Scientist: The target is a uracil-DNA glycosylase family protein from Gammaproteobacteria.

Target sequence: MALSPALRTRFRALAAQTDGIDTAAYAACGKDPLDPIIGLGRRDARVCILGRDPGRSEVEHGEPFVGSGGQLVRKALYRHLHDGTEMPHFAAGLEAGRVAFWLNTVPYKPVGNKAWSMPVKRRFHPLMRHLLLEQWCGHEILTLGRVIHSRACPAVIARACGKEEGGSGRPSTPER

Starting minibinder: DEDDEEMYEDFKEMLKNVELLTEDSEDEDEEAIALRRALLEFAREVREASSKYSVLVLRFDKSQ

The predicted pose of the binder on its target:
């Protein structure tokens, strides 16, 4: 799934106004720092995978979630889709990932691997919100990051973890 | 800890006015339950495979 030309133009315009994009890292990879690192996926993907800022590997490949942590996610997804078979190579991970809708909170690599500030994140919220609500048809998001302690939002976390399996605190019985 | 709380608040702010679904539907059929179970199993596998990630599965209502 490709980002629409109109949305791509909007991302590029916003990036041009954004301080802190790691332009040196983009230049080192021969990549345009105004191009968003958005993999997307099928509009009807059952899950959106949402994580924090892209790293150097993501810039180099122009794909989200291809650094060391992202590869672990893609390997797990491949194994899940292929009855436990190990992911054979990088391109297989990209193909397996097409069943999901991939996003970052800000689709650009920050200088020095610093987290993006809240003001920057807010500038991107309308575009990211549009992708999540208008472009993607699903309604379940898997977040990759340390977003909240389970006790702080028990109702949200209980729903996310499946209440039938033992969503509150202690997990269900071991035999299951 | 503090970074994980910031990301959750970012997500809530980005999707303000969109209701997060916190209750199971009593009308869910076996196929929907099985798919949710598979997603939660996948999330567990990711948590076990990476010490860097905290993984949550969130649902929200797009009809509002």
């Amino acid at each position: 799934m490709a980002l629409s030309p109109a949305l791509r133009t909007r991302f590029r315009a916003l990036a041009a106004q954004t301080d802190g994009i790691d332009t040196a890292a983009y230049a080192a990879c021969g990549k345009d720092p105004l191009d968003p690192i958005i993999g997307l996926g099928r509009r009807d993907a059952r899950v959106c995978i949402l994580g924090r800022d892209p790293g150097r590997s993501e810039v180099e490949h122009g794909e989200p979630f291809v650094g060391s942590g992202g590869q672990l996610v893609r390997k797990a997804l491949y194994r899940h889709l292929h009855d436990g078979t190990e992911m054979p190579h990088f391109a297989a991970g990209l193909e397996a990932g097409r069943v999901a809708f991939w996003l970052n909170t800000v689709p650009y690599k920050p200088v020095g691997n610093k987290a993006w500030s809240m003001p920057v994140k807010r500038r991107f919220h309308p575009l990211m919100r549009h992708l999540l609500l208008e472009q993607w048809c699903g309604h379940e998001i898997l977040t990759l990051g340390r977003v909240i302690h389970s006790r702080a939002c028990p109702a949200v976390i209980a729903r996310a973890c499946g209440k039938e399996e033992g969503g509150s605190g202690r997990p269900s019985t071991p035999e299951r | 800890d503090e970074d994980d709380e910031e990301m959750y608040e970012d997500f809530k702010e980005m999707l303000k006015n969109v209701e997060l679904l916190t209750e199971d539907s009593e009308d869910e059929d076996e196929e929907a339950i099985a798919l949710r179970r598979a997603l939660l199993e996948f999330a567990r596998e990711v948590r076990e495979a990476s010490s860097k990630y905290s993984v949550l599965v969130l649902r929200f209502d797009k009809s509002q």

Colleague: All structures and outcomes here are computed predictions, untested by experiment.

Scientist: What does Val57Tyr, in the binder's strand, do?

Colleague: The mutant is predicted to bind more tightly and becomes the working design. The starting binder cannot be placed reliably, whereas Tyr57 hydrogen-bonds to target Glu140 and rests against it and Leu142, which may help seat the strand.

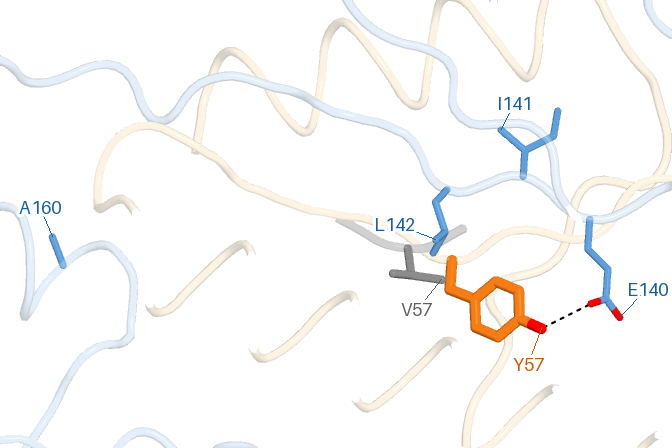
Val57Tyr near target Glu140 and Leu142, with the old side chain gray, the new one orange and target residues blue. The close-ups each come from a single predicted structure, whose polar contacts are dashed; some don't hold up in repeat predictions, and the text doesn't count them.

Scientist: And Met14Gln, in the first helix?

Colleague: Predicted binding is far weaker, so methionine stays. It lies against target His125, Met128 and Arg129, while the mutant has no dependable placement. A polar amide probably suits this patch poorly.

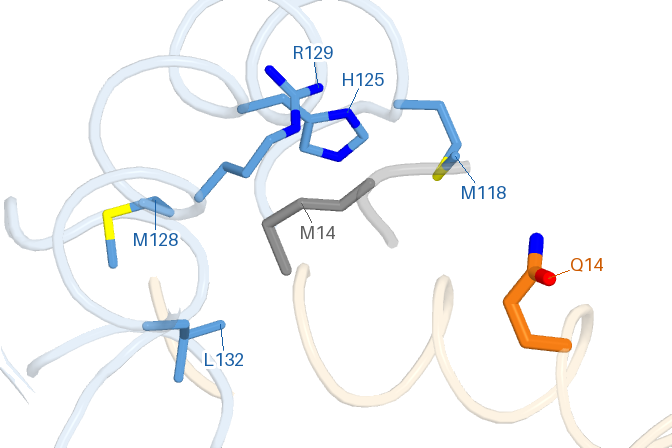
Met14Gln overlaid on the earlier pose, near target His125, Met128 and Arg129.

Scientist: What about Tyr57Trp?

Colleague: It is predicted to bind more weakly, so tyrosine stays. The binder's position becomes uncertain, perhaps because the bulkier ring fits badly beside target Glu140 and Leu142.

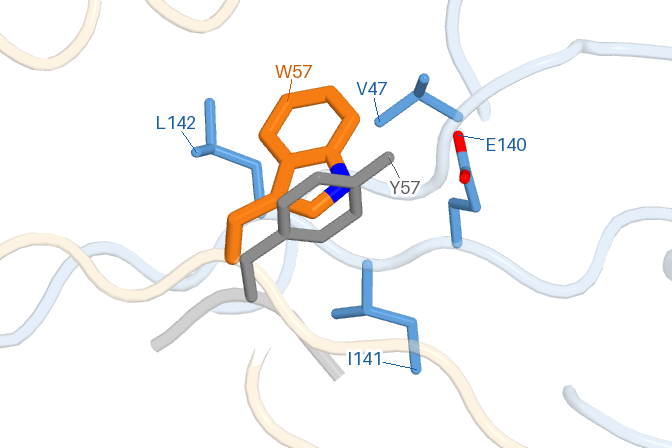
Tyr57Trp near target Val47, Glu140 and Leu142.

Scientist: How does Lys52Asp, in the loop before the strand, fare?

Colleague: This mutant is predicted to bind far more tightly and becomes the working design. Both residues make the same backbone hydrogen bond with target Val147, so local contacts don't explain it. Elsewhere, binder Asp3 gains contact with target Val147 and Ile148, and binder Leu35 with target His80.

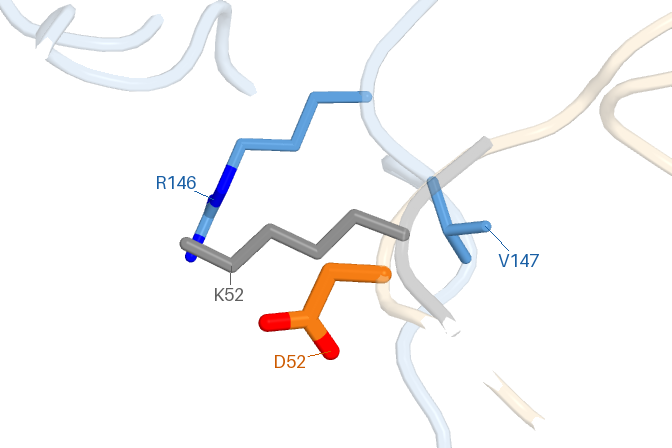
Lys52Asp beside target Arg146 and Val147.

Scientist: Suppose Glu6Ile and Ala32Ile in the helices come with Ser54Gln in the strand and Lys62Arg in the tail?

Colleague: Much weaker binding is predicted, and none is kept. The binder shifts, and its Asp3 loses a salt bridge to target Arg52. Binder Gln54 retains the backbone bond to target Gly145, while binder Arg62 trades a hydrogen bond from target Leu132 to Leu133. No single mutation can be blamed.

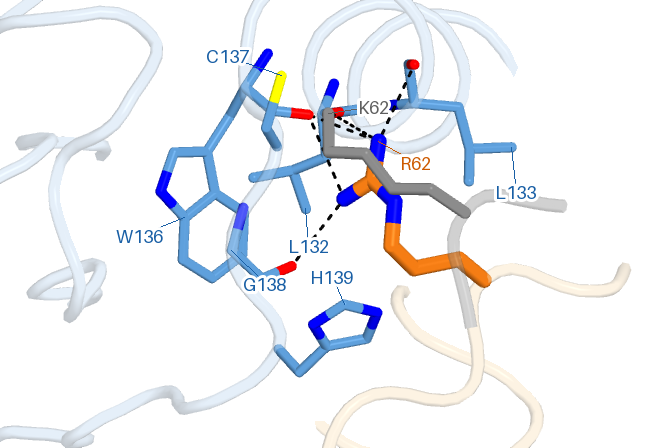
Lys62Arg near target Leu132, Leu133, Trp136 and Gly138.

Scientist: And Phe60Leu, just past the strand?

Colleague: It is predicted to bind far more weakly, so phenylalanine remains. Leucine still touches target His139 and Ile141 but loses Leu133 and Trp136, suggesting that it takes the larger ring to span this hydrophobic patch.

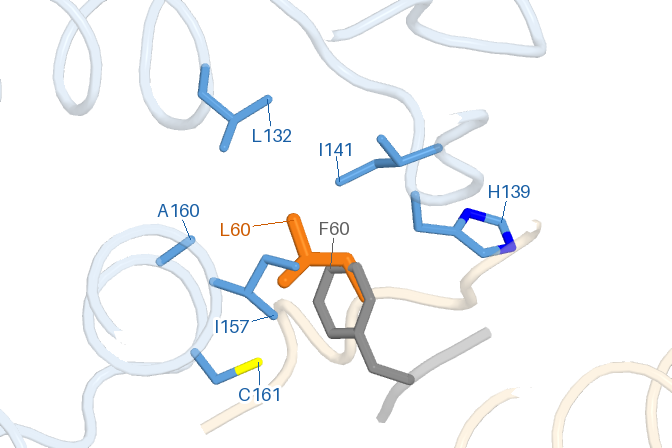
Phe60Leu near target His139 and Ile141, with the old binder overlaid on the new pose.

Scientist: What happens with Phe11Tyr, in the first helix?

Colleague: Predicted affinity falls sharply, and the mutation is dropped. Phenylalanine nestles against target Leu50, Ile141 and Thr143. Tyrosine exchanges Ile141 for Thr105 and hydrogen-bonds to the target's Leu144 backbone, while binder Asp3 loses its salt bridge. In this background, accommodating the hydroxyl may cost more than it returns.

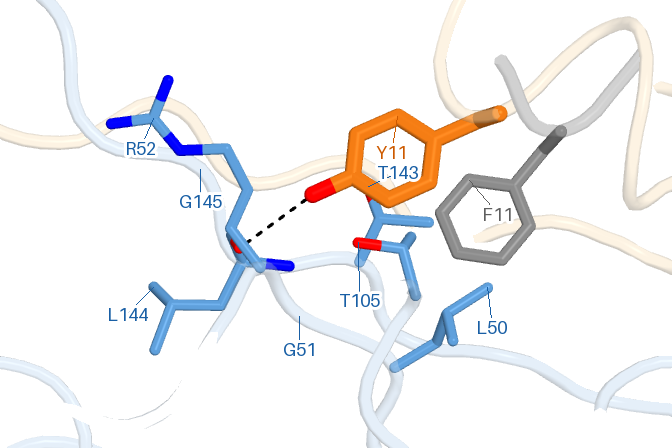
Phe11Tyr near target Leu50, Thr105 and Leu144, with the old binder overlaid on the new pose.

Scientist: How about Glu2Phe and Leu15Val in loops, Leu35Phe in the second helix and Leu56Gln in the strand?

Colleague: The mutant is predicted to bind much more weakly and is set aside. In a shifted pose, binder Phe2 leaves target His149, binder Val15 only grazes target Leu132, and binder Phe35 swaps target His80 for Glu140. Binder Gln56 keeps the backbone bonds to target Thr143. Their effects can't be separated.

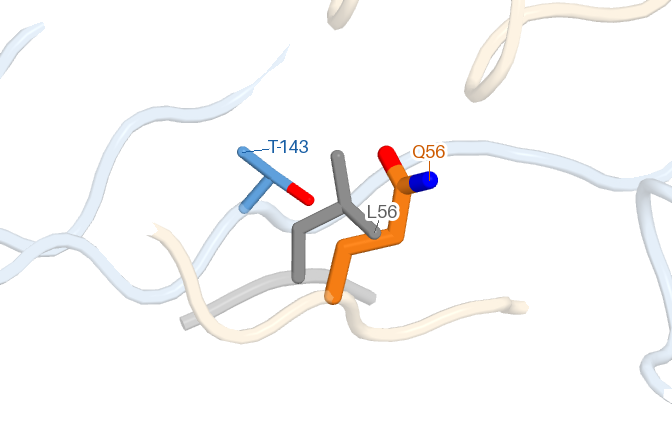
Leu56Gln beside target Thr143.

Scientist: And the helix mutations Met7Phe and Phe42Leu, together with Asp52Lys and Lys62Arg?

Colleague: Far weaker binding is expected, so the working design stands. Binder Phe7 touches more of the target, but Leu42 loses target Leu72 and Leu142. Binder Arg62 again bonds to target Leu133. Undoing Lys52Asp may contribute, though its backbone bond survives.

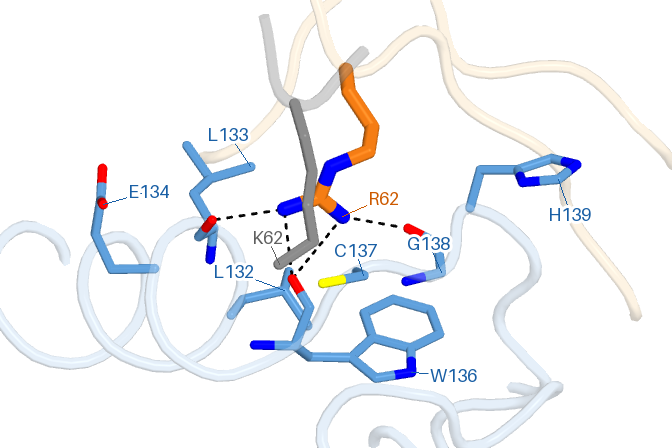
Lys62Arg near target Leu133, Trp136 and His139.

Scientist: What does Asp52Ser do alone?

Colleague: It weakens predicted binding greatly, so aspartate stays. The backbone bond to target Val147 persists, leaving no local explanation. The binder does shift, and its Asp3 loses contacts with target Val147 and Ile148.

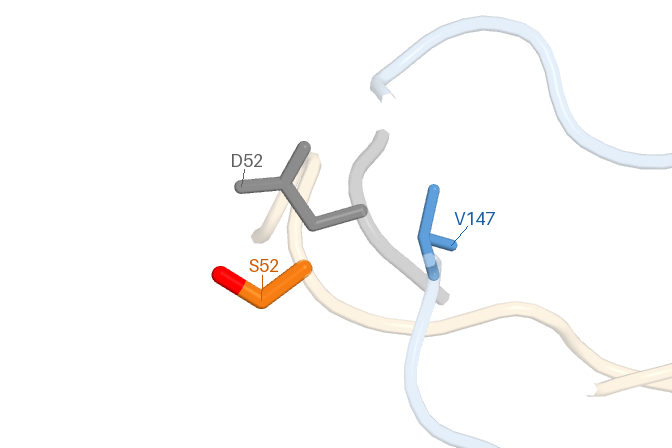
Asp52Ser beside target Val147.

Scientist: And Leu15Met, just after the first helix?

Colleague: That mutant is predicted to bind far more weakly and isn't kept. Leucine sits against target Leu132, whereas methionine meets Arg129 and Leu133, and binder Phe11 and Lys62 lose some packing. Leucine's branched shape may fit better.

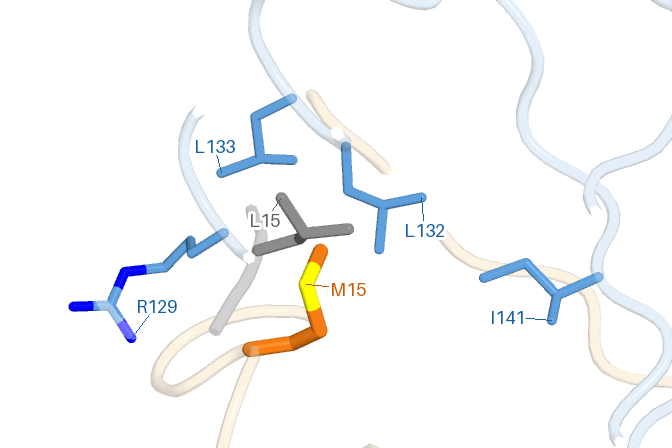
Leu15Met near target Arg129, Leu132 and Leu133.

Scientist: What about Met7Phe by itself?

Colleague: Weaker binding is predicted, so methionine remains. The ring keeps target Arg52 and Thr143 and adds Gly51, Thr105 and Leu144, but binder Asp3 loses its salt bridge to target Arg52. The extra bulk may disturb its neighbours.

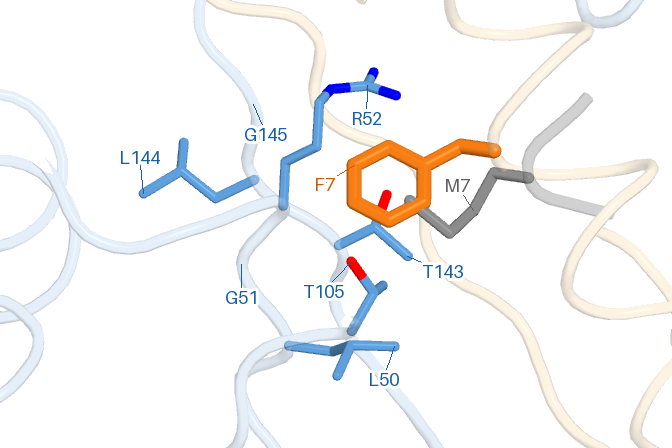
Met7Phe near target Gly51, Arg52, Thr105 and Thr143.

Scientist: How does Met14His compare?

Colleague: It is predicted to bind much more weakly and is dropped. Histidine hydrogen-bonds to target Arg129 but abandons His125 and Met128 as the binder shifts. As with glutamine, a polar group seems a poor substitute for methionine's flexible, nonpolar chain.

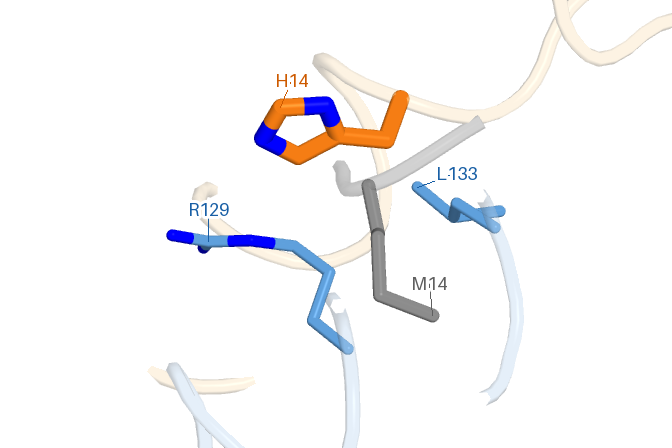
Met14His near target Arg129 and Leu133, with the old binder overlaid on the new pose.

Scientist: Suppose Asp10Phe, Phe11Tyr and Phe42Ile in the helices come with Tyr57Val?

Colleague: This mutant is predicted to bind more tightly and becomes the working design. In a shifted pose, binder Phe10 gives up aspartate's hydrogen bond to target His125 and lies against Thr105, Met118 and Lys121. Binder Ile42 moves from target Leu72 and Val73 to Leu77 and His80. Binder Tyr11 again reaches target Thr105, and binder Val57 merely brushes target Ile141. Tyr11 and Val57 each fared worse earlier, so context seems to matter, but no mutation can take individual credit.

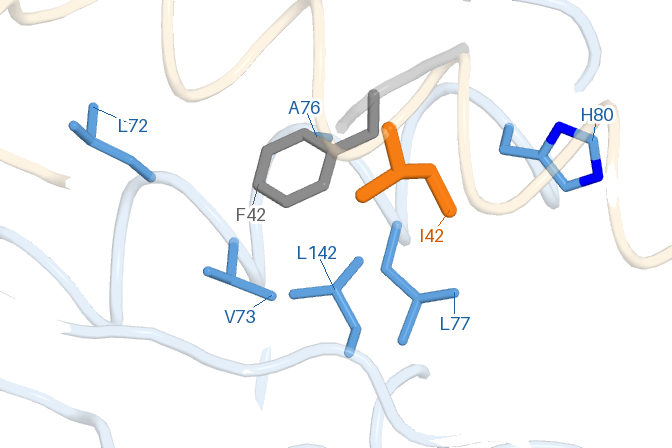
Phe42Ile near target Ala76, Leu77, His80 and Leu142.

Scientist: And Tyr8Phe, in the first helix?

Colleague: Predicted binding is about the same, and tyrosine stays. Neither ring touches the target consistently, so the hydroxyl probably matters little.

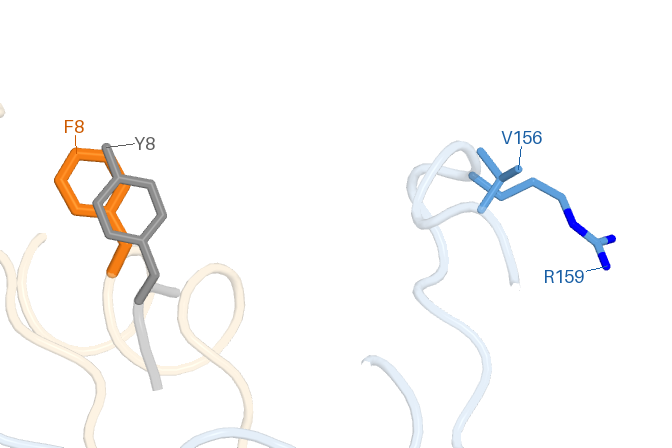
Tyr8Phe with target Val156 and Arg159.

Scientist: What does Asp52Arg do?

Colleague: It leaves predicted affinity essentially unchanged, so aspartate is retained. Arginine keeps the backbone bond to target Val147, loses the hydrogen bond to His149 and approaches the like-charged Arg146. That tolerance argues against charge alone explaining Lys52Asp.

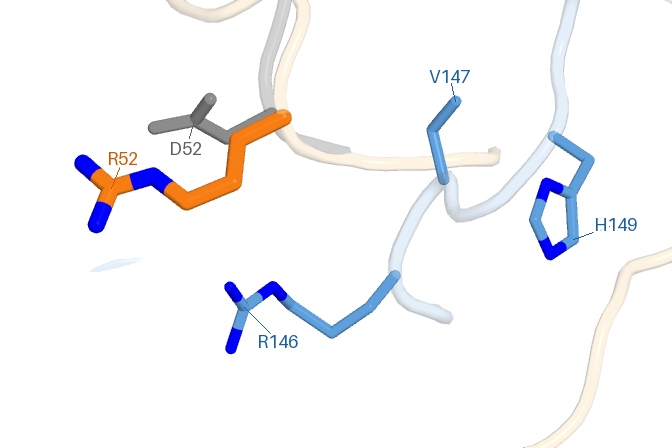
Asp52Arg near target Arg146, Val147 and His149.

Scientist: Which design ranks best overall?

Colleague: The one carrying Asp10Phe, Phe11Tyr, Phe42Ile and Lys52Asp, with valine back at 57. It is predicted to bind far more tightly than the start, with a confidently modelled interface.

Its sequence: DEDDEEMYEFYKEMLKNVELLTEDSEDEDEEAIALRRALLEIAREVREASSDYSVLVLRFDKSQ

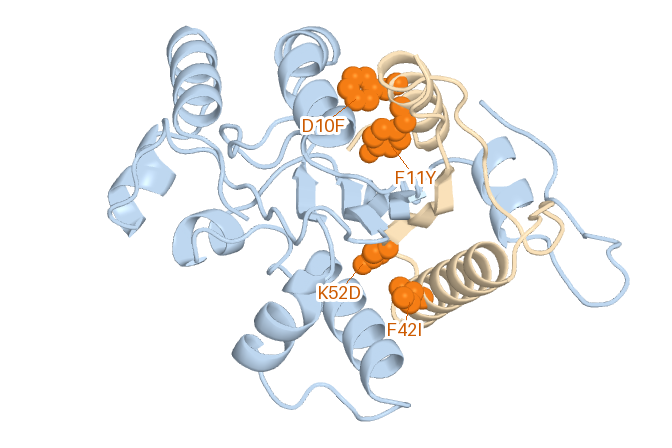
The whole complex, with the target pale blue, the binder pale orange and side chains differing from the start as orange spheres.

Scientist: So what does this target want from a binder?

Colleague: The predictions favor backbone pairing of binder positions 52, 54, 56, 58 and 60 along target His139 to Val147, flanked by hydrophobic packing. Single mutations support methionine at binder positions 7 and 14, leucine at 15 and phenylalanine at 60. Binder Phe10, Tyr11 and Ile42 are supported only as a set, with Val57. At 52, aspartate beats lysine and serine, though arginine matches it in the best design. Binder Glu13, Glu45 and Arg59 form modelled salt bridges with target Arg122, Arg79 and Glu140, respectively, but no mutant tests them.

The predictions disfavor polar residues at binder position 14, a smaller side chain at 60, methionine at 15, phenylalanine at 7 and tryptophan at 57. They also suggest that a new contact is often not worth displacing existing ones.